Client: The target is an OB-fold nucleic acid binding domain-containing protein from Flavobacterium.

Target sequence: MKNVFFLLIMLTALKSFSQDTIPTSRAKEFIGKEVWVRGTVASVKQATAENNVAYINVDKSFPDNVFTVVINTKYAQRLKLNLAAAKGKKILVKGKITVEKNNGQTPQIFNPTQIQIK

Starting minibinder: SEERIAALKAEIAELRAILAPLSKEFDAMEEVVFELFEKRAKAGGEEKKELEKQIVELIDKENDLNNEKQGYLKQLRKARRELKEEEEELAQ

Structure prediction before any mutation:
Amino acid sequence: MKNVFFLLIMLTALKSFSQDTIPTSRAKEFIGKEVWVRGTVASVKQATAENNVAYINVDKSFPDNVFTVVINTKYAQRLKLNLAAAKGKKILVKGKITVEKNNGQTPQIFNPTQIQIK
Amino acid sequence: SEERIAALKAEIAELRAILAPLSKEFDAMEEVVFELFEKRAKAGGEEKKELEKQIVELIDKENDLNNEKQGYLKQLRKARRELKEEEEELAQ
Repeated sequence: MKNVFFLLIMLTALKSFSQDTIPTSRAKEFIGKEVWVRGTVASVKQATAENNVAYINVDKSFPDNVFTVVINTKYAQRLKLNLAAAKGKKILVKGKITVEKNNGQTPQIFNPTQIQIK
Repeated sequence: SEERIAALKAEIAELRAILAPLSKEFDAMEEVVFELFEKRAKAGGEEKKELEKQIVELIDKENDLNNEKQGYLKQLRKARRELKEEEEELAQ
């Protein structure tokens, strides 16, 4: 009977790894929270000389955007992100979800603490 | 009018003067964020949790500053567009 009990403990431990990204459709549920968000890069609005942030629209592009990653140019460079080639790739991003007037009411993560674009 | 063109140019110059120090402050905070990332990579346990909290708090301050900058950038884009329209009218 010890082997059956040990096996049950192992199975519950494996379940603990089954979290914890959300789709963009659920981002509004997590305003104020640090979460992992998953999706596909729909478009990138690059930084300009006057505006040093880029906008990565996930799943849907402007004006139908549903979730945006806002990232400073130097921040993206230090993370070695290739924003010019990002469209169509999968994205996984960690940060605090906010809603800001300057990006409509679209949920966003500003300067993610972790980001992968594949 | 020439008077409106001069007023728009003055507004653009003032907006740029406001934005420059905000961008400088933003860049300084970002340097601290990456210093904290380096510390986080070496840390474990409670120290790592505290660093992660400090990183999120500093990124929140960067976001507030970015939102302020975006407000002035909107005004700047509007003034530049109006200036271009006035200059094109004068050239006709």

Consultant: Every structure and binding effect discussed here is computed, not measured.

Client: What happens to affinity when p.Glu31Leu/p.Arg40Ser/p.Val56Tyr/p.Asn67Asp is introduced into the binder?

Consultant: Predicted affinity falls, so the starting design remains the template, the best design so far. In the binder's first helix, Leu31 still touches target Arg78 but cannot keep glutamate's salt bridge, and Ser40 loses a faint contact. In the second helix, Tyr56 gains a hydrogen bond to target Glu34, while Asp67 trades its bond to target Glu100 for a salt bridge with neighbouring Lys101. The gains apparently fail to cover the losses.

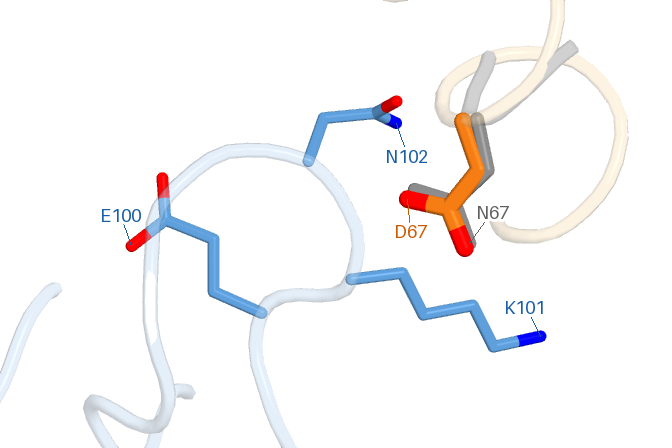
The p.Asn67Asp change, with the old side chain gray, the new one orange, and target Glu100, Lys101 and Asn102 blue. Only one of the repeated predictions is pictured each time, with dashes for its possible hydrogen bonds; the description keeps to bonds found in a majority of the models.

Client: Does p.Asp60Asn/p.Leu73Ala weaken the interaction?

Consultant: Yes, it is predicted to. Neutral Asn60 gives up the salt bridge to target Lys96, and Ala73 is too short to rest against target Glu50 and Asn51 as leucine does. Either loss could be responsible.

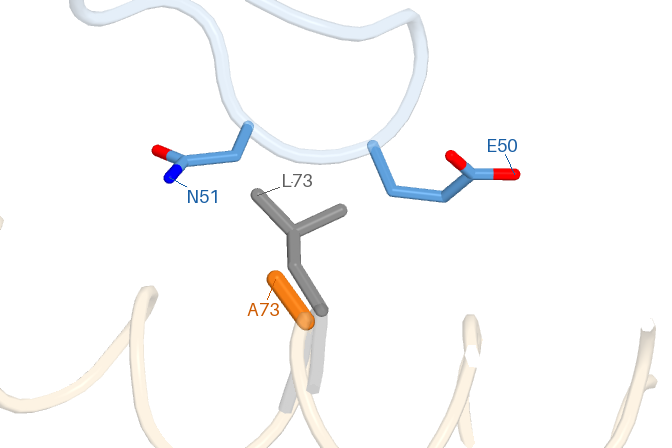
The p.Leu73Ala change beside target Glu50 and Asn51, with the old binder overlaid on the new pose.

Client: After p.Glu30Pro/p.Glu31Asp, does the binder bind more or less avidly?

Consultant: Apparently neither; modelled binding looks unchanged, and the template stays. Pro30 loses glutamate's hydrogen bond to the backbone of target Tyr75 but lies against that residue and nearby Asn72 and Lys74. Asp31 keeps the negative charge and pairs with both target Lys74 and Arg78, which may compensate.

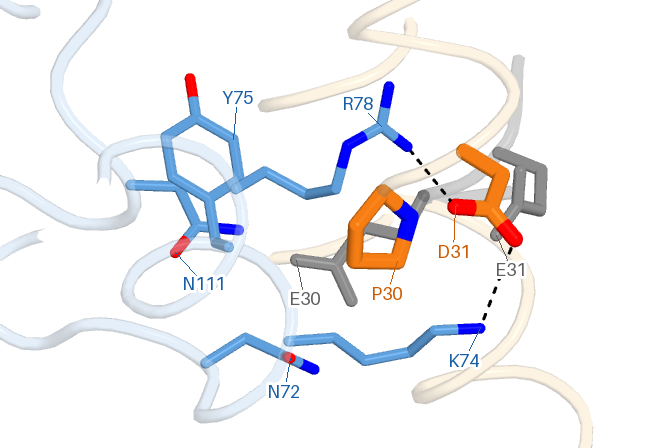
The p.Glu30Pro/p.Glu31Asp changes with target Asn72, Lys74, Tyr75 and Arg78.

Client: What does p.Glu30Lys/p.Phe34Ile/p.Arg40Lys/p.Ile55Gln do to affinity?

Consultant: Computed affinity falls sharply. Binder Phe34 nestles against Tyr75, Arg78 and Leu79 on a target helix, whereas Ile34 reaches only Lys74 and Arg78 there. Lys30 also leaves target Tyr75, and the binder's salt bridges to this helix disappear. Removing a ring while adding positive charge near a basic surface plausibly hurts. Binder positions 40 and 55 stay marginal.

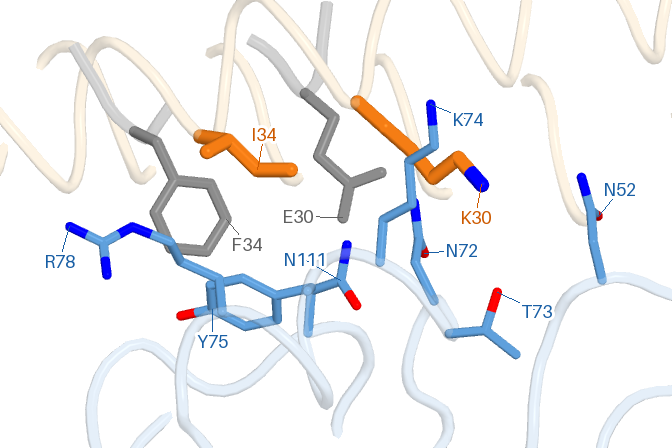
The p.Glu30Lys/p.Phe34Ile changes near target Asn72, Lys74, Tyr75 and Arg78.

Client: Is the interaction weaker with p.Asn66Tyr/p.Leu73Val?

Consultant: Yes, the modelled interaction weakens. Tyr66 keeps asparagine's contact with target Phe110, adds target Val53 and Val70, and hydrogen-bonds to target Tyr55. However, Val73 only grazes target Glu50 and Asn51, and binder Asn63 loses its bond to target Glu100. New contacts alone do not guarantee a better design.

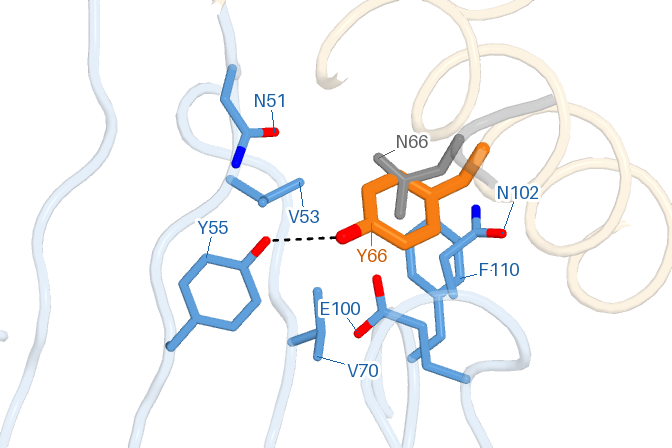
The p.Asn66Tyr change among target Val53, Tyr55, Val70 and Phe110.

Client: Is binding more or less avid after p.Asp27Ala/p.Leu73Phe?

Consultant: Neither, by prediction, so the template stays. Phe73 takes over leucine's contacts with target Glu50 and Asn51. Ala27 abandons the salt bridge to target Lys74, suggesting that this pairing is dispensable.

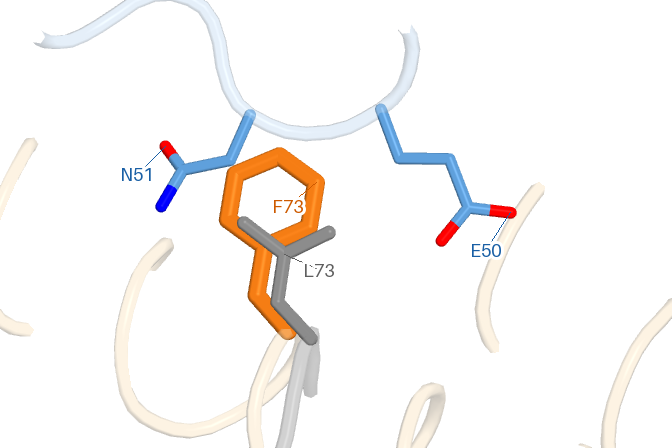
The p.Leu73Phe change beside target Glu50 and Asn51.

Client: How does affinity respond to p.Asn63Gln/p.Leu65Ile?

Consultant: Predicted affinity rises, and this design becomes the template. Binder Asn63 hydrogen-bonds to target Glu100; glutamine, one methylene longer, instead bonds to Thr98 and Gln108 on the target's strands while leaning on its Glu100 and Phe110. Binder position 65 makes no lasting contact before or after, so Gln63 is the likelier contributor, though this round does not separate them.

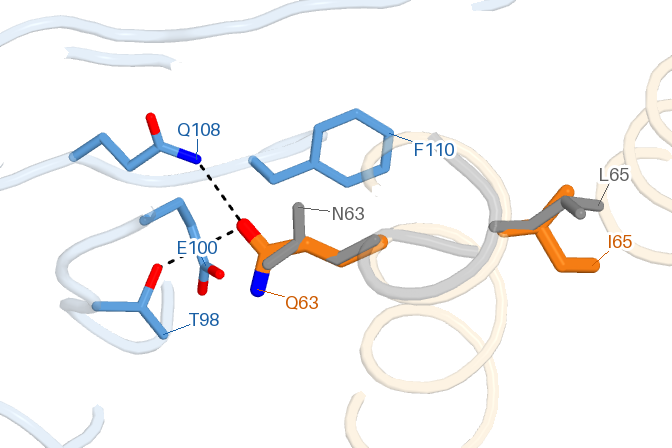
The p.Asn63Gln/p.Leu65Ile changes with target Thr98, Glu100, Gln108 and Phe110.

Client: Does p.Glu30Asn/p.Phe34Asn loosen the interaction?

Consultant: Yes, it loosens in the prediction. Asn30 touches target Asn72 instead of Tyr75, and Asn34 keeps target Tyr75 and Arg78 but misses Leu79. The salt bridges to target Lys74 and Arg78 also go. A small polar amide probably covers this helix less well than a phenyl ring.

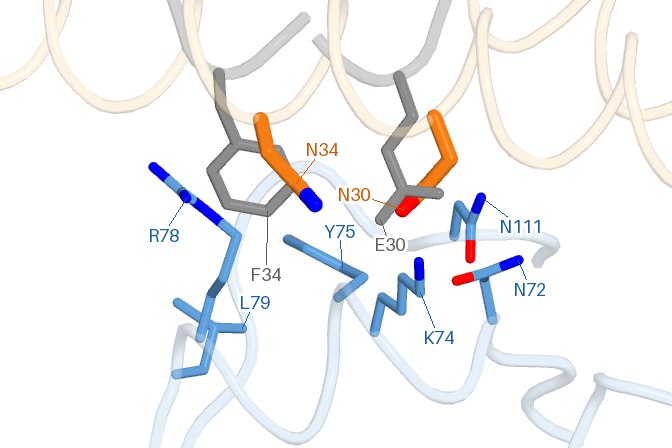
The p.Glu30Asn/p.Phe34Asn changes near target Asn72, Tyr75, Arg78 and Leu79.

Client: With p.Ile59Trp/p.Gln63Met, does the binder hold on more or less avidly?

Consultant: Less avidly, the modelling suggests. Trp59 exchanges isoleucine's contact with target Phe110 for target Tyr75, Asn111 and Thr113, while binder Phe34 loses that tyrosine, perhaps through crowding. Met63 still touches target Thr98 and Phe110 but lacks the amide that makes glutamine's hydrogen bonds.

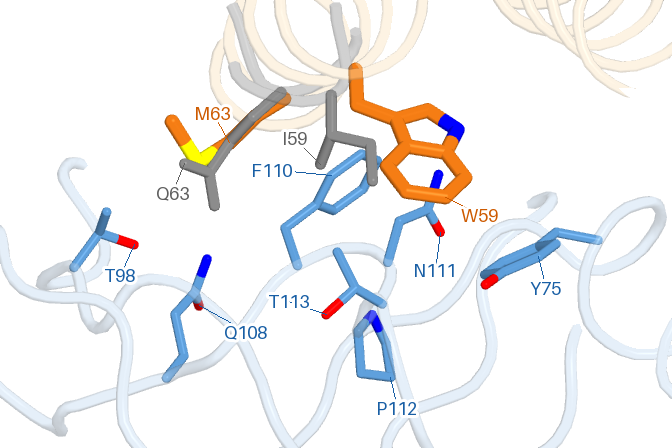
The p.Ile59Trp/p.Gln63Met changes with target Tyr75, Thr98, Phe110, Asn111 and Thr113.

Client: What happens to affinity with p.Phe34Arg/p.Arg40Lys/p.Gln63Met/p.Asn67Gln?

Consultant: Computed affinity drops steeply, and the binder shifts on the target. Arg34 retains only target Arg78, a like charge. Hydrogen bonds vanish along the interface: Lys40 loses the backbone of target Thr113, Met63 its bonds to target Thr98 and Gln108, and Gln67 the bond to target Glu100. The damage cannot be assigned to one change.

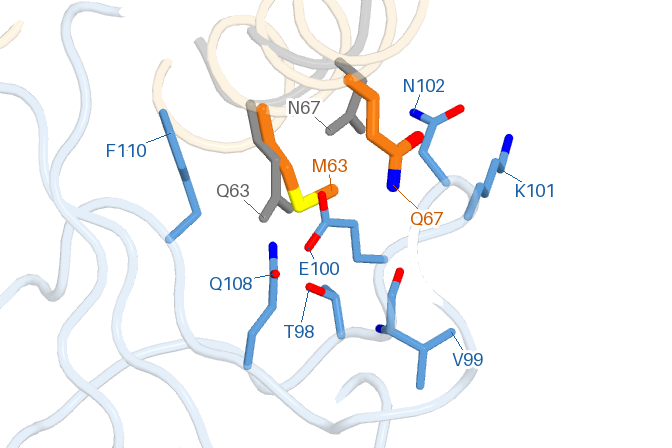
The p.Gln63Met/p.Asn67Gln changes near target Thr98, Glu100, Asn102 and Gln108.

Client: Does p.Phe26Lys/p.Asp27Gln/p.Arg40Leu/p.Gln63Trp weaken the interaction?

Consultant: Yes, the predicted weakening is large. Lys26 bonds to target Asn52 but gives up the ring's contact with target Asn72 and Phe110. Gln27 and Leu40 let go of the target, and Trp63 offers bulk without glutamine's hydrogen bonds. Losing aromatic packing and polar links together is a likely explanation.

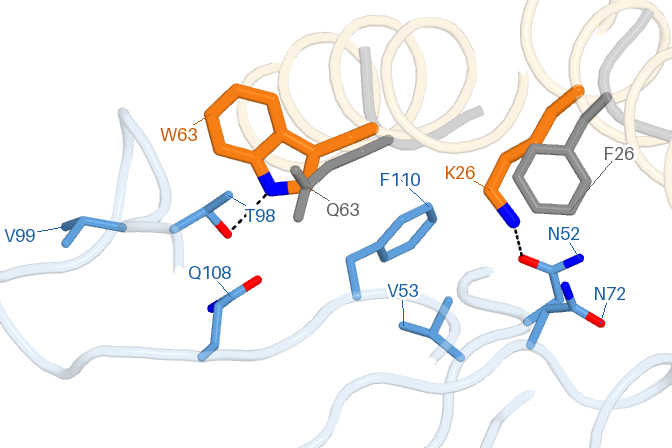
The p.Phe26Lys/p.Gln63Trp changes with target Asn52, Asn72, Thr98 and Phe110.

Client: After p.Phe26Trp/p.Arg80Ile, is binding more or less avid?

Consultant: Less avid, according to the prediction. Trp26 keeps target Asn72 and Phe110 and extends to target Asn52 and Val53. Ile80 loses arginine's salt bridge with target Glu50 and hardly reaches it. Leaving that loop less covered may matter, but the contacts do not settle the cause.

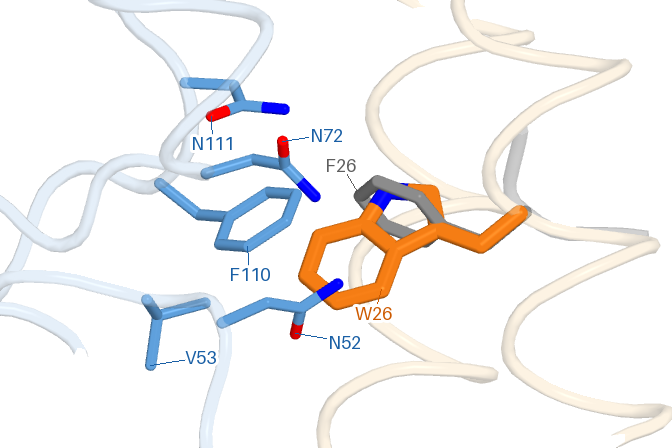
The p.Phe26Trp change among target Asn52, Val53, Asn72 and Phe110.

Client: What becomes of affinity with p.Phe26Tyr/p.Glu30Asp/p.Leu73Val/p.Arg80Phe?

Consultant: Modelled affinity rises, and all four changes enter the template. Tyr26 preserves the ring's contacts with target Asn72 and Phe110 and adds a hydrogen bond to target Asn111, presumably through its hydroxyl. Phe80 rests on target Glu50 in place of the salt bridge, and here Val73 maintains contact with target Glu50 and Asn51. Asp30 loses the backbone bond to target Tyr75, so that bond seems inessential. Tyr26 is an appealing explanation, but its effect is not isolated.

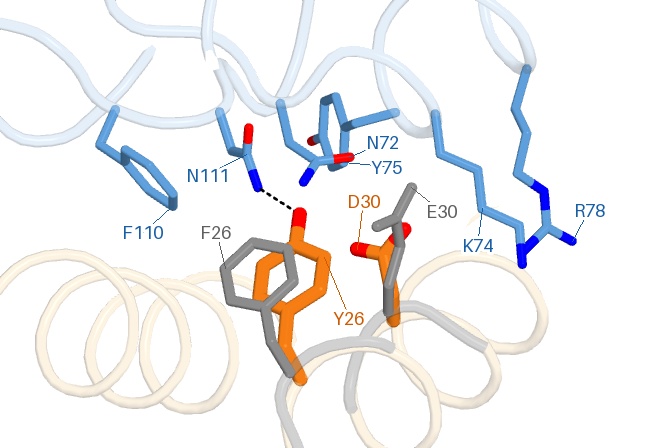
The p.Phe26Tyr/p.Glu30Asp changes with target Asn72, Tyr75, Phe110 and Asn111.

Client: Is the interaction weakened by p.Ile59Thr/p.Glu62Asn/p.Gln63Arg/p.Gln70Ser?

Consultant: Yes, weaker binding is expected. Thr59 only brushes target Phe110 and Asn111, where isoleucine sits closely, and Asn62 loses the bond to target Asn111. Arg63 trades glutamine's hydrogen bonds for a salt bridge with target Glu100, while Ser70 bonds to target Asn102 instead of Asn51. The new charge pair seems insufficient compensation.

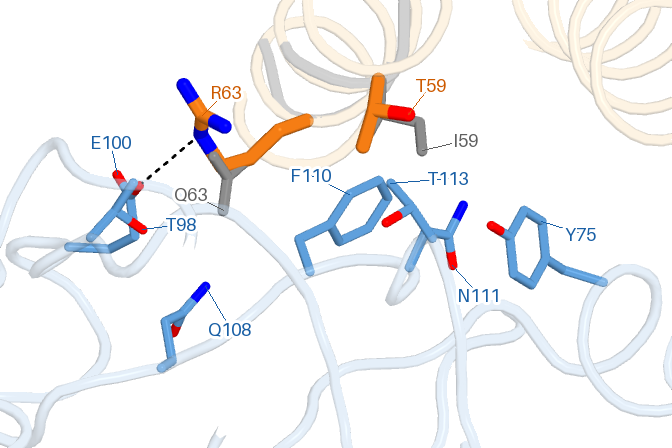
The p.Ile59Thr/p.Gln63Arg changes near target Thr98, Glu100, Phe110 and Asn111.

Client: Does p.Lys24Ala/p.Phe37Met make binding more or less avid?

Consultant: Apparently neither; computed binding is about the same, and the template is kept. Binder position 24 has no stable target contact either way. Met37 meets target Tyr75 and Thr113 as phenylalanine does, so a long, flexible hydrophobic chain seems an adequate substitute.

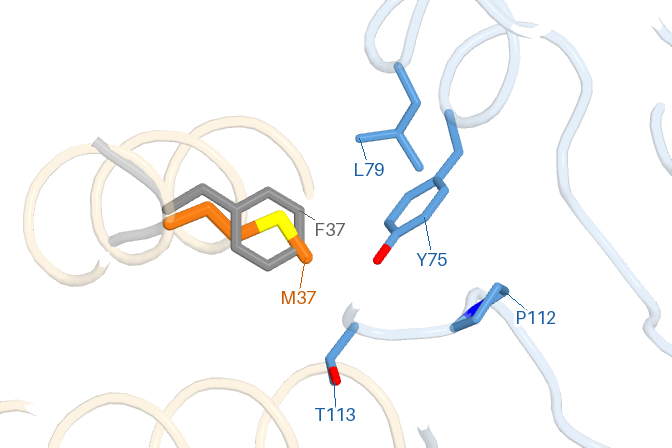
The p.Phe37Met change beside target Tyr75 and Thr113.

Client: What happens to affinity when p.Glu31Trp/p.Val56Ile is introduced?

Consultant: Predicted affinity falls. Ile56 engages target Glu34 and Thr113 more fully than valine, but Trp31 replaces the salt bridge to target Arg78 with packing. Binder Asp30 picks up that charge pairing, so the loss may also reflect the hydrogen bonds to target Gln108 and Asn102 that disappear elsewhere.

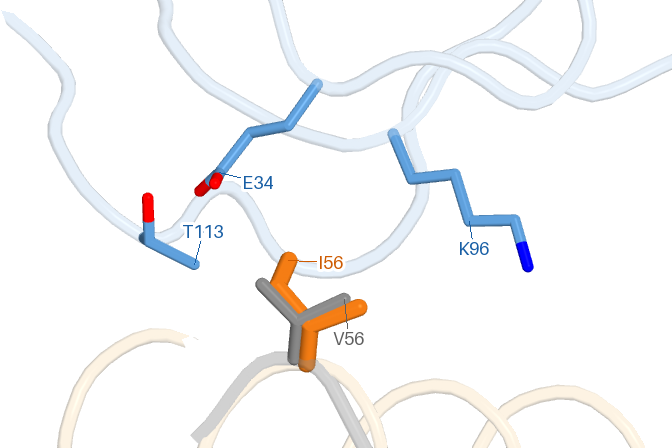
The p.Val56Ile change with target Glu34, Lys96 and Thr113.

Client: Does p.Val33Glu/p.Glu62Lys weaken the interaction?

Consultant: Yes, severely, in the modelling. Lys62 lies against target Phe110 without glutamate's hydrogen bond to target Asn111. Glu33, replacing a valine that skims target Tyr75, now bonds to target Asn111, but binder Tyr26 loses its own bond there. The altered charges may disrupt this polar network.

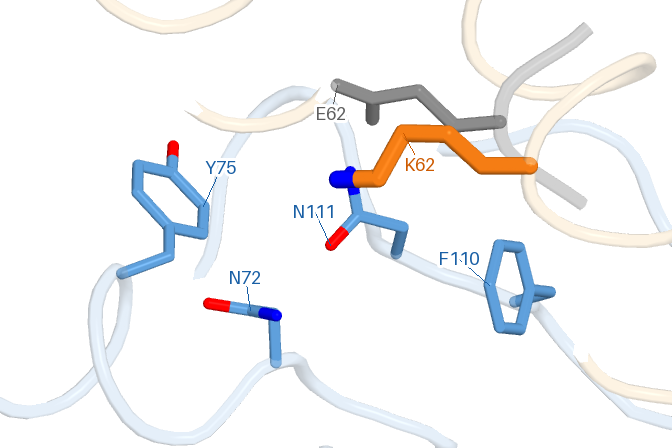
The p.Glu62Lys change near target Asn72, Tyr75, Phe110 and Asn111.

Client: After p.Glu31Arg/p.Phe37Leu/p.Gln70Arg/p.Arg77His, does the binder bind more or less avidly?

Consultant: Far less avidly, by prediction. Arg31 puts positive charge beside target Arg78, probably turning attraction into repulsion. Leu37 scarcely reaches target Tyr75 and Thr113, and Arg70 leaves target Asn51 and Asn102 for Asn103. A new contact between His77 and target Thr48 does not rescue the round.

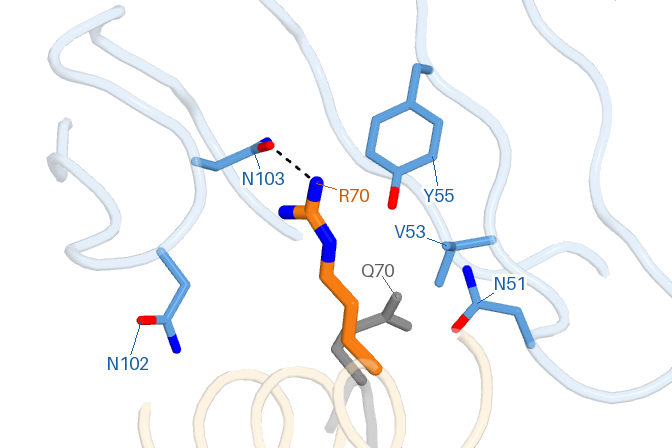
The p.Gln70Arg change with target Asn51, Asn102 and Asn103.

Client: Which design comes out best overall?

Consultant: The template carrying p.Phe26Tyr/p.Glu30Asp/p.Asn63Gln/p.Leu65Ile/p.Leu73Val/p.Arg80Phe. It is predicted to bind better than the starting design, and its interface is modelled with confidence.

Its sequence is: SEERIAALKAEIAELRAILAPLSKEYDAMDEVVFELFEKRAKAGGEEKKELEKQIVELIDKEQDINNEKQGYVKQLRKAFRELKEEEEELAQ

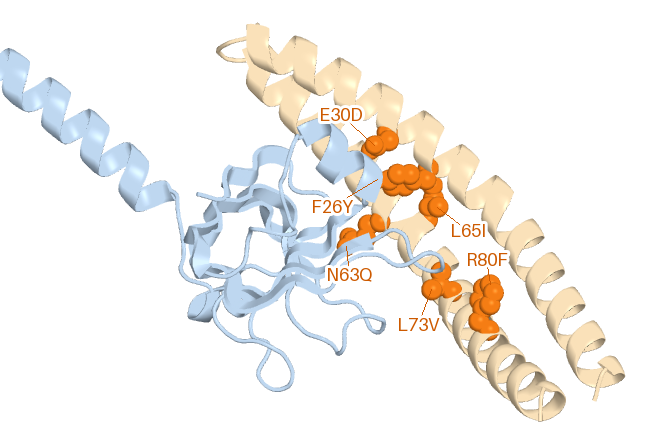
The whole final complex, with the target pale blue, the binder pale orange and side chains that differ from the start as orange spheres.

Client: What does this target want from a binder?

Consultant: The predictions favor a hydrophobic centre bordered by well-matched polar groups, though grouped changes make each preference an inference. Binder Tyr26 and Ile59 cover target Phe110, while binder Phe34 and Phe37 cover target Tyr75. Methionine seems acceptable at 37, but every round replacing Phe34 fares worse.

Around that centre, they favor an acid at binder position 31 for target Arg78, Asp60 for target Lys96, Glu62 for target Asn111, and Arg40 for the backbone of target Thr113. Amides suit the second helix: Gln63 reaches target Thr98 and Gln108, while Asn67 and Gln70 bond to the target's loops. Binder positions 73 and 80 appear to need enough bulk to reach target Glu50, as valine and phenylalanine do together. The salt bridges to target Glu50 and Lys74 look optional.

The predictions argue against positive charge at binder positions 30, 31, 34 and 62, removing the ring at 26, and exchanging the hydrogen bonds of Gln63 for bulk or charge.